Side-chain swaps in a nanobody against a nuclear transport factor 2 family protein

The target is a nuclear transport factor 2 family protein from Mucispirillum.

Target sequence: MIKAENILQKRIEYFKNKEYEKIYDIYSLESEFRRYFENKEIYKKHFEKLIDTLVPESVEIYKVLYNNERAEILFLEKLRDLKEDKLINCYSKSYLVLENGSWKILKEIRESTLNKGV

Starting nanobody, numbered sequentially along the chain: EVQLQASGGGFVQPGGSLRLSCAASGSTSSIYAVGWFRQAPGKEREFVSAIIDIYPFYSYYADSVKGRFTISRDNSKNTVYLQMNSLRAEDTATYYCAPVTPKKKPSEYAYWGQGTQVTVSS

Predicted complex (target, then binder):
């Protein structure tokens, strides 16, 4: 059985490797992410234009809750801003759903706007 | 196409602060990506800041405002804010907010809606 939290580790690895189309594929068809980005080619082009200096460092899972085909994950994702040499701490909650045997991200919420990086 | 309304402008002395707000008309729109722009009389409209509240949740700033301005979003109110600190005379302009979308660049918009005037003067 594939654990839902593995999706977050895969996402940061895809980010490190600049495989943005694979990031697109981890989002549920029912997500706001998919409504905003019509296809993975659009997402890739958009992401490449917006992010030149941001490097992911790590993800730390604090809590995972399963309920049938749903999961909720509380985590910290650390990104480095290379221009300002600052670490950005992104505290988040992701809601996941099991779709056709694969965990997908349905919704994500940043837990705090205080996490602006320094 | 979502209509956005900028508000919160005013008169302020140099070194002062203001907080601008950007909200969708009505309660039905989700705003995940918003840009702030400004235009002074006789000048071209210029980019100020943008927030993209979609993974990786990045915020952008023009060099002229970095360290002084902070963009943020309040998920519970579906409102985007621009906190402007250490204001200078050259920040005097009409400020506009607009959606950032993957389909259109801001330069392709026909209408910008109403802006909010920020005047920095002693």
């Amino acid at each position: 059985m594939i654990k839902a939290e593995n999706i977050l580790q895969k996402r940061i690895e895809y980010f490190k490797n600049k495989e943005y189309e694979k990031i697109y594929d981890i989002y549920s068809l029912e997500s706001e992410f998919r409504r905003y980005f019509e296809n993975k080619e659009i997402y890739k082009k958009h992401f490449e234009k917006l992010i030149d200096t941001l490097v992911p460092e790590s993800v730390e899972i604090y809590k995972v809750l399963y309920n049938n085909e749903r999961a909720e994950i509380l985590f910290l994702e650390k990104l480095r801003d290379l221009k300002e040499d600052k670490l950005i701490n992104c505290y988040s909650k992701s809601y996941l759903v099991l779709e056709n045997g694969s965990w997908k991200i349905l919704k994500e919420i940043r837990e705090s706007t205080l996490n602006k990086g320094v | 196409e979502v209509q956005l309304q900028a508000s919160g402008g005013g008169f302020v002395q140099p070194g002062g602060s203001l907080r601008l707000s950007c909200a969708a008309s009505g309660s039905t729109s989700s705003i995940y990506a918003v840009g702030w722009f400004r235009q002074a009389p006789g000048k071209e409209r210029e980019f100020v800041s943008a927030i993209i509240d979609i993974y990786p949740f990045y915020s952008y700033y023009a060099d002229s405002v970095k360290g002084r301005f902070t963009i943020s979003r309040d998920n519970s109110k579906n409102t985007v804010y621009l906190q402007m600190n250490s204001l200078r005379a050259e920040d005097t302009a009409t400020y506009y907010c607009a959606p950032v979308t993957p389909k259109k660049k801001p330069s392709e918009y026909a209408y910008w809606g109403q802006g909010t005037q920020v005047t920095v003067s002693s």

All structures and binding effects described here are computed predictions, not laboratory measurements.

1. What does F57N, in the binder's CDR2 loop, do to the starting design? Prediction: Computed binding goes down sharply. F57 lies against target E108 and R110, whereas the asparagine variant cannot be placed reliably on the target. A small polar amide is probably a poor substitute for a ring that can cover the carbon stems of those side chains. The starting design remains the reference, the best design so far.

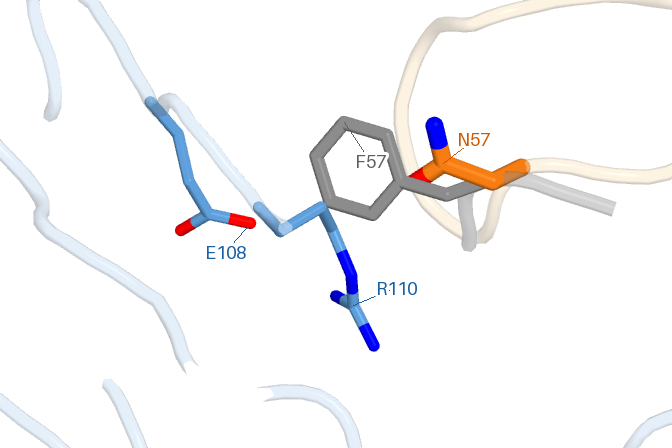
F57N near target E108 and R110, with the old side chain gray, the new one orange and target residues blue. Throughout, dashed lines are the polar contacts of just the one model drawn; the text follows the consensus of the predictions, so the two can differ.

2. What about alanine at the same position, F57A? Prediction: This swap is expected to hurt. The binder shifts, and A57 only grazes target T53, L54, R110 and L114. Although contacts form elsewhere, including binder Y32 with target Y36, a methyl group seems too small to replace the ring.

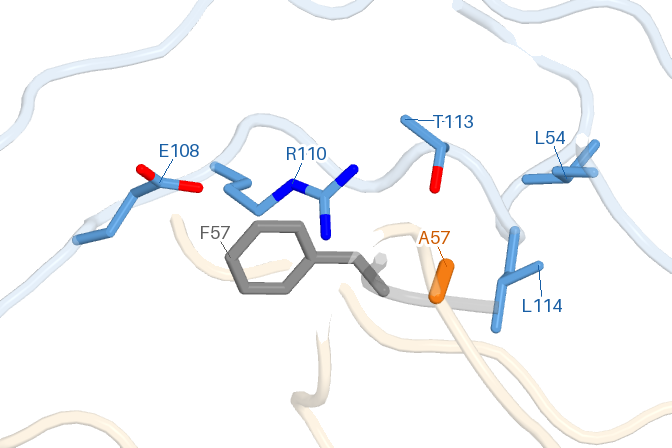
F57A with target L54, E108, R110 and L114.

3. How does proline fare there, in F57P? Prediction: The variant is expected to be a stronger binder, and it becomes the reference. P57 keeps the contact with target R110 and trades target E108 for L79. Target R110 also gains a salt bridge to binder D53 and a hydrogen bond to the backbone of binder I54. Binder Y55 gains a hydrogen bond to target R11 while leaving F15 and I23. Proline may supply nonpolar surface while holding the loop in a favorable shape.

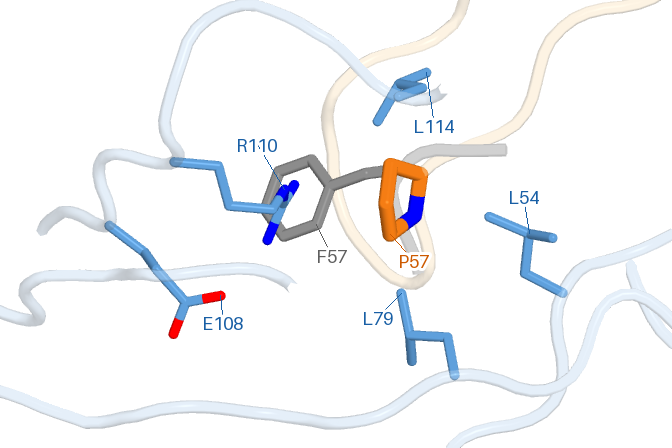
F57P among target L79, E108 and R110.

4. Does the CDR2 swap I54L make a difference? Prediction: Computed binding is essentially unchanged, so the reference keeps I54. Both isomers rest against target F33, Y36 and F37, with a backbone hydrogen bond to target R110. Some neighboring contacts rearrange, but this aromatic patch appears to accept either branching pattern.

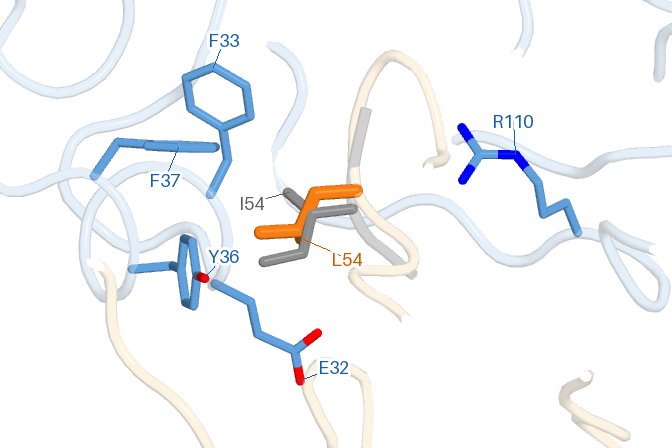
I54L beside target F33, Y36, F37 and R110.

5. What happens with S29F/I54F/V100I, one swap in each CDR? Prediction: Computed binding goes up, and all three swaps enter the reference. Binder F29 reaches target E32, where serine had no lasting contact. F54 retains the aromatic patch and the backbone bond to target R110, and also extends to E32. I100, like valine, only brushes target Y36. A ring among rings is chemically attractive, but this variant alone cannot assign the gain to any one swap.

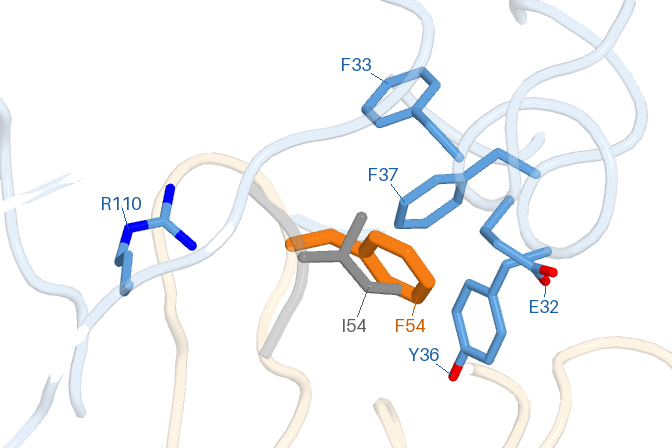
I54F with target E32, F33, Y36 and F37.

6. How does F29D/F54I/P57E compare with the reference? Prediction: It is expected to be a much weaker binder. No dependable binding arrangement emerges. The swaps remove the rings that meet target E32 and the aromatic patch, along with the proline against target L79 and R110. New negative charges near target E32 and E108 could be unfavorable, though the individual effects cannot be separated.

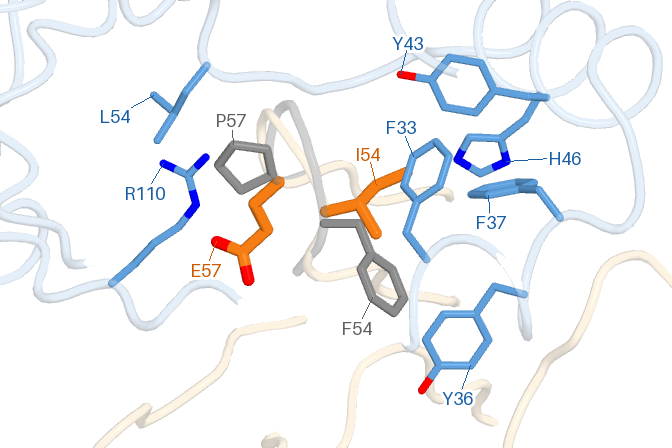
F54I and P57E with target F33, Y36, F37 and R110.

7. What is the effect of A33P in CDR1? Prediction: Computed binding goes down. Proline touches target Y36 just as alanine does, while binder N75 exchanges its contact with target I109 for a hydrogen bond to the backbone of R110. These contacts do not explain the loss. Proline's added bulk or restricted backbone may fit poorly here.

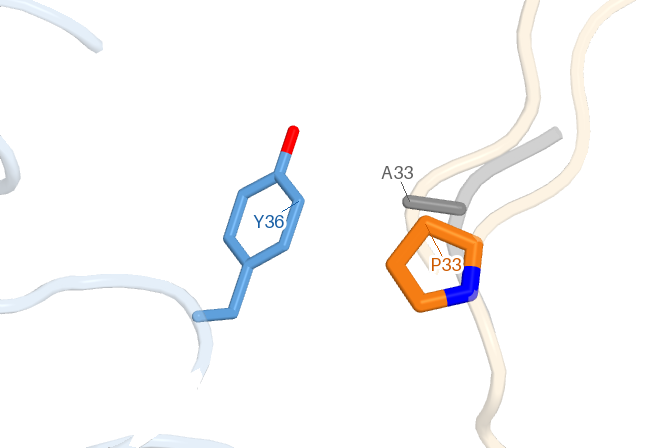
A33P next to target Y36.

8. What if binder position 54 carries an acid, F54D? Prediction: The swap is expected to hurt. Aspartate keeps target F37 and the backbone bond to R110, and adds a hydrogen bond to target H46, but it loses E32, F33 and Y36. The new bond apparently cannot repay the lost ring contacts and the cost of placing a charge among aromatic side chains.

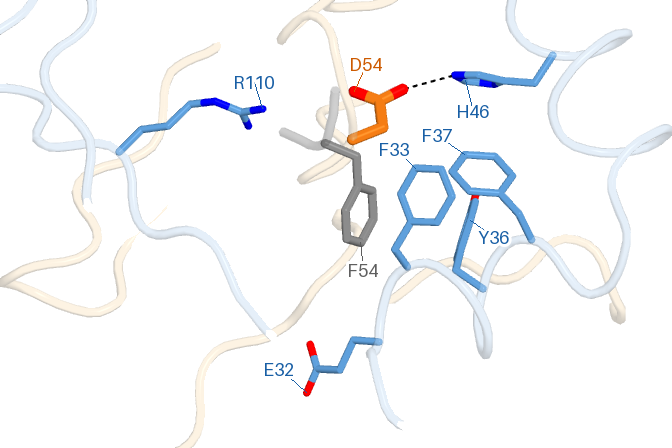
F54D with target F33, Y36, F37 and H46.

9. What follows from the CDR2 swaps Y55K/P57R/Y58I? Prediction: Computed binding falls steeply. Binder K55 forms salt bridges with target E77 and E108, but brings a positive charge close to target R11, which tyrosine contacts without that penalty. R57 likewise sits near the positive target R110 and gives up proline's contact with L79. Binder residue 58 moves from target L50 to H46 and T53, and the binder shifts. Charge repulsion is a plausible contributor, although no swap is tested alone.

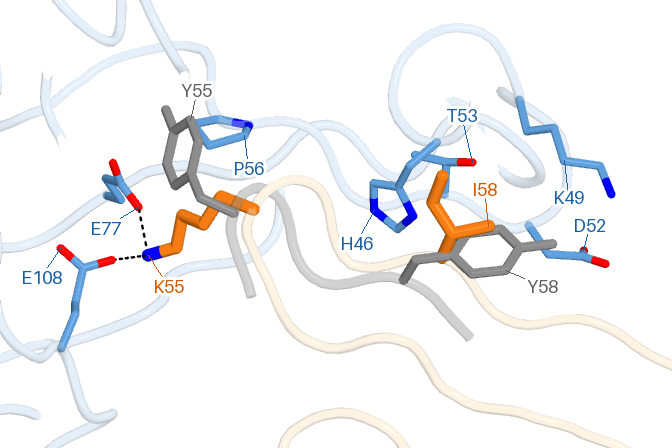
Y55K and Y58I with target H46, T53, E77 and E108.

10. How does the design respond to I52M in CDR2? Prediction: This swap is expected to hurt badly. Isoleucine touches target Y36 and H46, whereas methionine retains only Y36, and binder Y58 picks up a hydrogen bond to H46. A compact branched side chain may brace this spot better than a flexible one, but the contact changes hardly account for so large a drop.

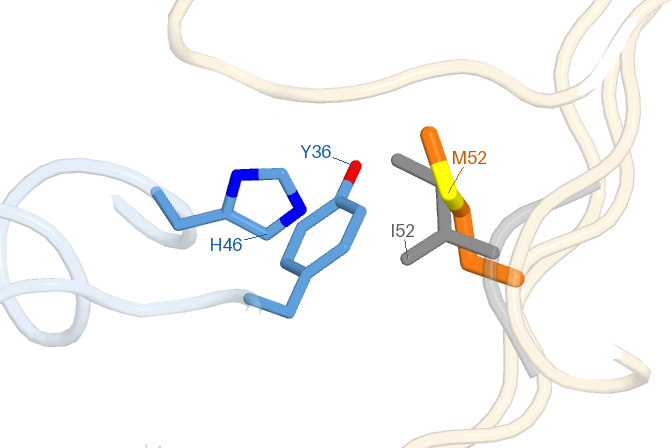
I52M near target Y36 and H46.

11. What does removing a CDR1 side chain, F29G, do? Prediction: It is expected to help, and the variant becomes the reference. Glycine gives up the contact with target E32, so that contact appears dispensable. In CDR2, binder P56 gains a backbone hydrogen bond to target H46 and a contact with L50, while binder F54 loses its backbone bond to target R110. The benefit is probably indirect, with a smaller, more flexible residue letting the loops settle differently.

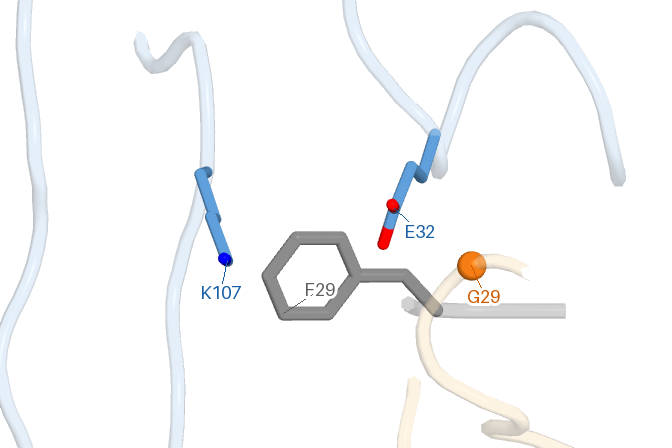
F29G with target E32 and K107.

12. What happens with lysine at binder position 33, A33K? Prediction: The variant is expected to be a far weaker binder. Lysine keeps the contact with target Y36 and adds a salt bridge to E32. However, the binder moves: its I52 and P56 lose their links to target H46, and its Y55 loses a hydrogen bond to target E77. Making room for the long side chain seems to cost more than the salt bridge returns.

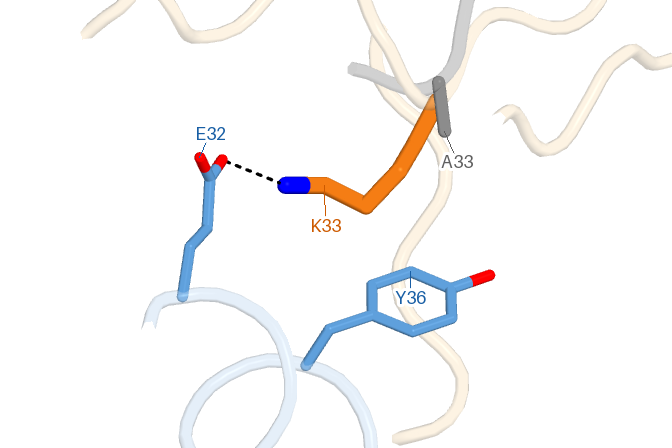
A33K beside target E32 and Y36.

13. How does leucine compare with phenylalanine in F54L? Prediction: Computed binding goes down. Leucine still meets target F33, Y36 and F37 and restores this position's backbone bond to R110, but no longer reaches E32. Binder I52 also parts from target H46, and binder Y55 from target F15. Since leucine and isoleucine perform alike in variant 4, this suggests that the F54 ring contributes to the gain in variant 5.

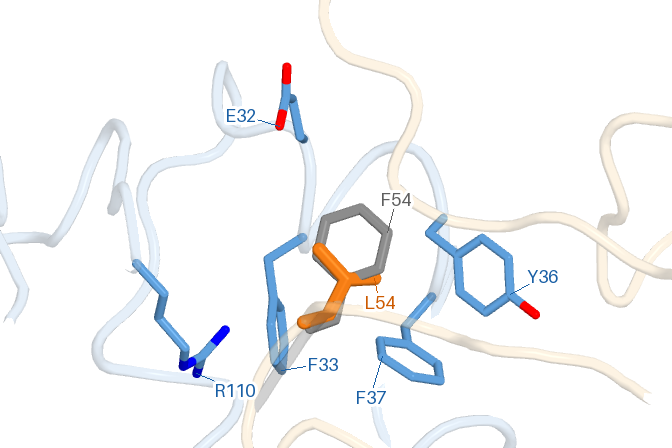
F54L among target E32, F33, Y36 and F37.

14. Does T101V in CDR3 alter the picture? Prediction: Computed binding stays about level, and the reference keeps T101. Threonine only skims target Y36, and valine has no persistent target contact, although binder K103 now touches target I42. Exchanging a hydroxyl for a methyl seems to matter little at this edge of the interface.

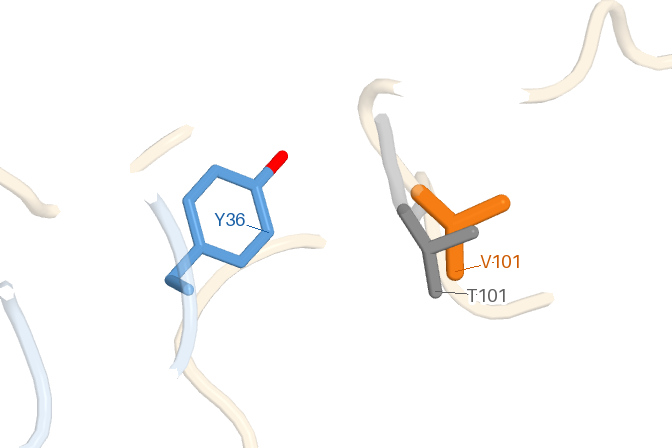
T101V near target Y36.

15. What is the combined effect of F54E/P56T/I100L? Prediction: These swaps are expected to hurt severely. The variant has no reliable placement on the target. In the reference, binder F54 covers the aromatic patch, binder P56 nestles against target F15, F47 and L50, and the backbone of binder I100 hydrogen-bonds to target Y36. Putting charged or polar groups against nonpolar surfaces is a likely problem, but each swap's share is unknown.

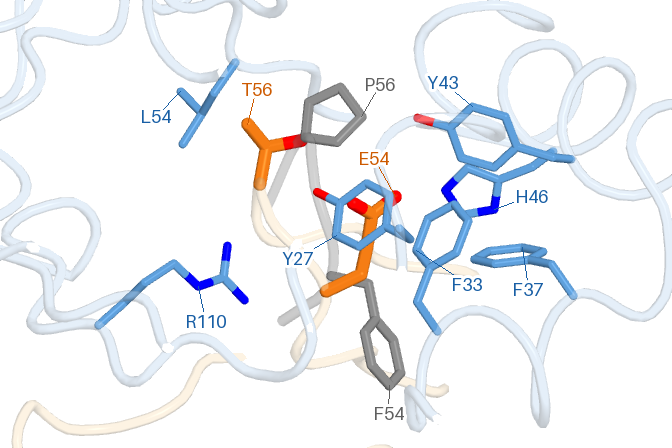
F54E and P56T with target F33, F37, Y43 and H46.

16. What about a nonpolar swap at binder position 33, A33L? Prediction: Computed binding drops a long way. Leucine touches target Y36, as alanine does, but binder I52 loses target H46, and binder P56 loses its links to H46 and L50. Together with the proline and lysine variants, this suggests that the position has room only for a small residue.

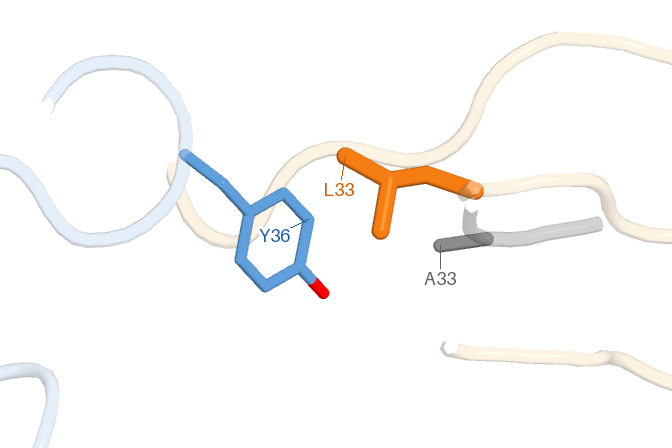
A33L next to target Y36.

17. How does glycine fare in CDR2, as Y55G? Prediction: A much weaker binder is expected. Tyrosine lies against target R11, F15, I23 and E77, hydrogen-bonds to E77, and bonds through its backbone to target Y43. Glycine makes only glancing contacts, the binder shifts, and its F54 loses target F37. The tyrosine appears to anchor the loop, with a ring for the nonpolar surfaces and a hydroxyl for the acid.

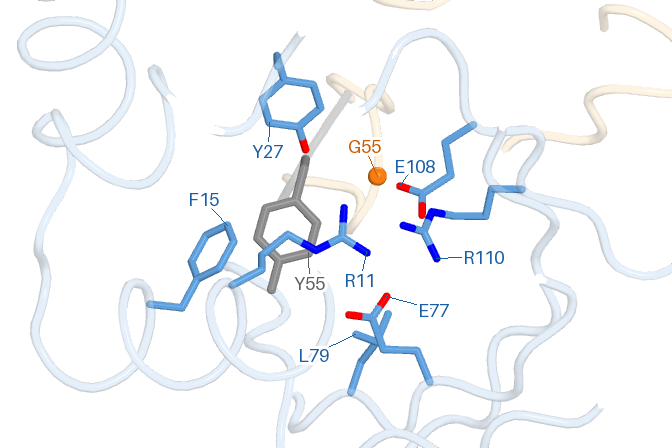
Y55G with target R11, F15, Y27 and E77.

18. What does a larger ring do in F54W? Prediction: Computed binding goes down greatly. Tryptophan touches target E32, F33, Y36 and F37, just as phenylalanine does, and regains the backbone bond to R110. Yet binder P56 loses its hydrogen bond to target H46 and its contact with L50. The extra bulk may unseat the neighboring part of the loop, though the contacts only partly explain the size of the loss.

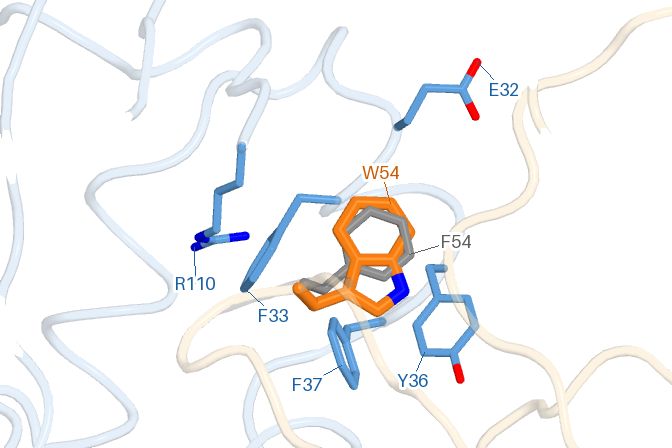
F54W among target E32, F33, Y36 and F37.

The best design overall is variant 11, which carries S29G/I54F/F57P/V100I and is predicted to be a much stronger binder than the starting nanobody. Its interface is modelled with confidence.

Final sequence: EVQLQASGGGFVQPGGSLRLSCAASGSTGSIYAVGWFRQAPGKEREFVSAIIDFYPPYSYYADSVKGRFTISRDNSKNTVYLQMNSLRAEDTATYYCAPITPKKKPSEYAYWGQGTQVTVSS

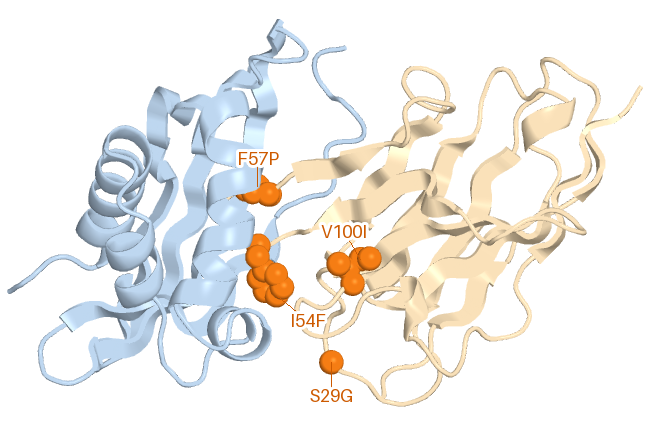
The whole final complex, with the target pale blue, the binder pale orange and side chains that differ from the start as orange spheres.

The predictions favor a binder whose CDR2 carries most of the interface. Binder position 54 does best with phenylalanine against target F33, Y36 and F37, ahead of leucine or aspartate and far ahead of tryptophan. Position 55 favors tyrosine, which spans target R11, F15 and I23 and hydrogen-bonds to E77. Position 57 favors proline against target L79 and R110, and position 52 prefers isoleucine to methionine beside target H46. In CDR1, small residues are favored: alanine at 33 against target Y36, and glycine over phenylalanine at 29.

Other modelled contacts support this core, though none is tested by a swap of its own. Binder P56 meets target F15, F47 and L50, binder Y58 hydrogen-bonds to target D81, and binder I100 and P102 engage target Y36. Binder D53, K66 and K103 form salt bridges with target R110, E84 and E38, respectively.

The predictions argue against enlarging binder position 33, stripping the side chain from 55, or introducing charged or small polar residues across 54 to 57. An added salt bridge or hydrogen bond is not enough to improve computed binding when it comes at the expense of the CDR2 loop's fit.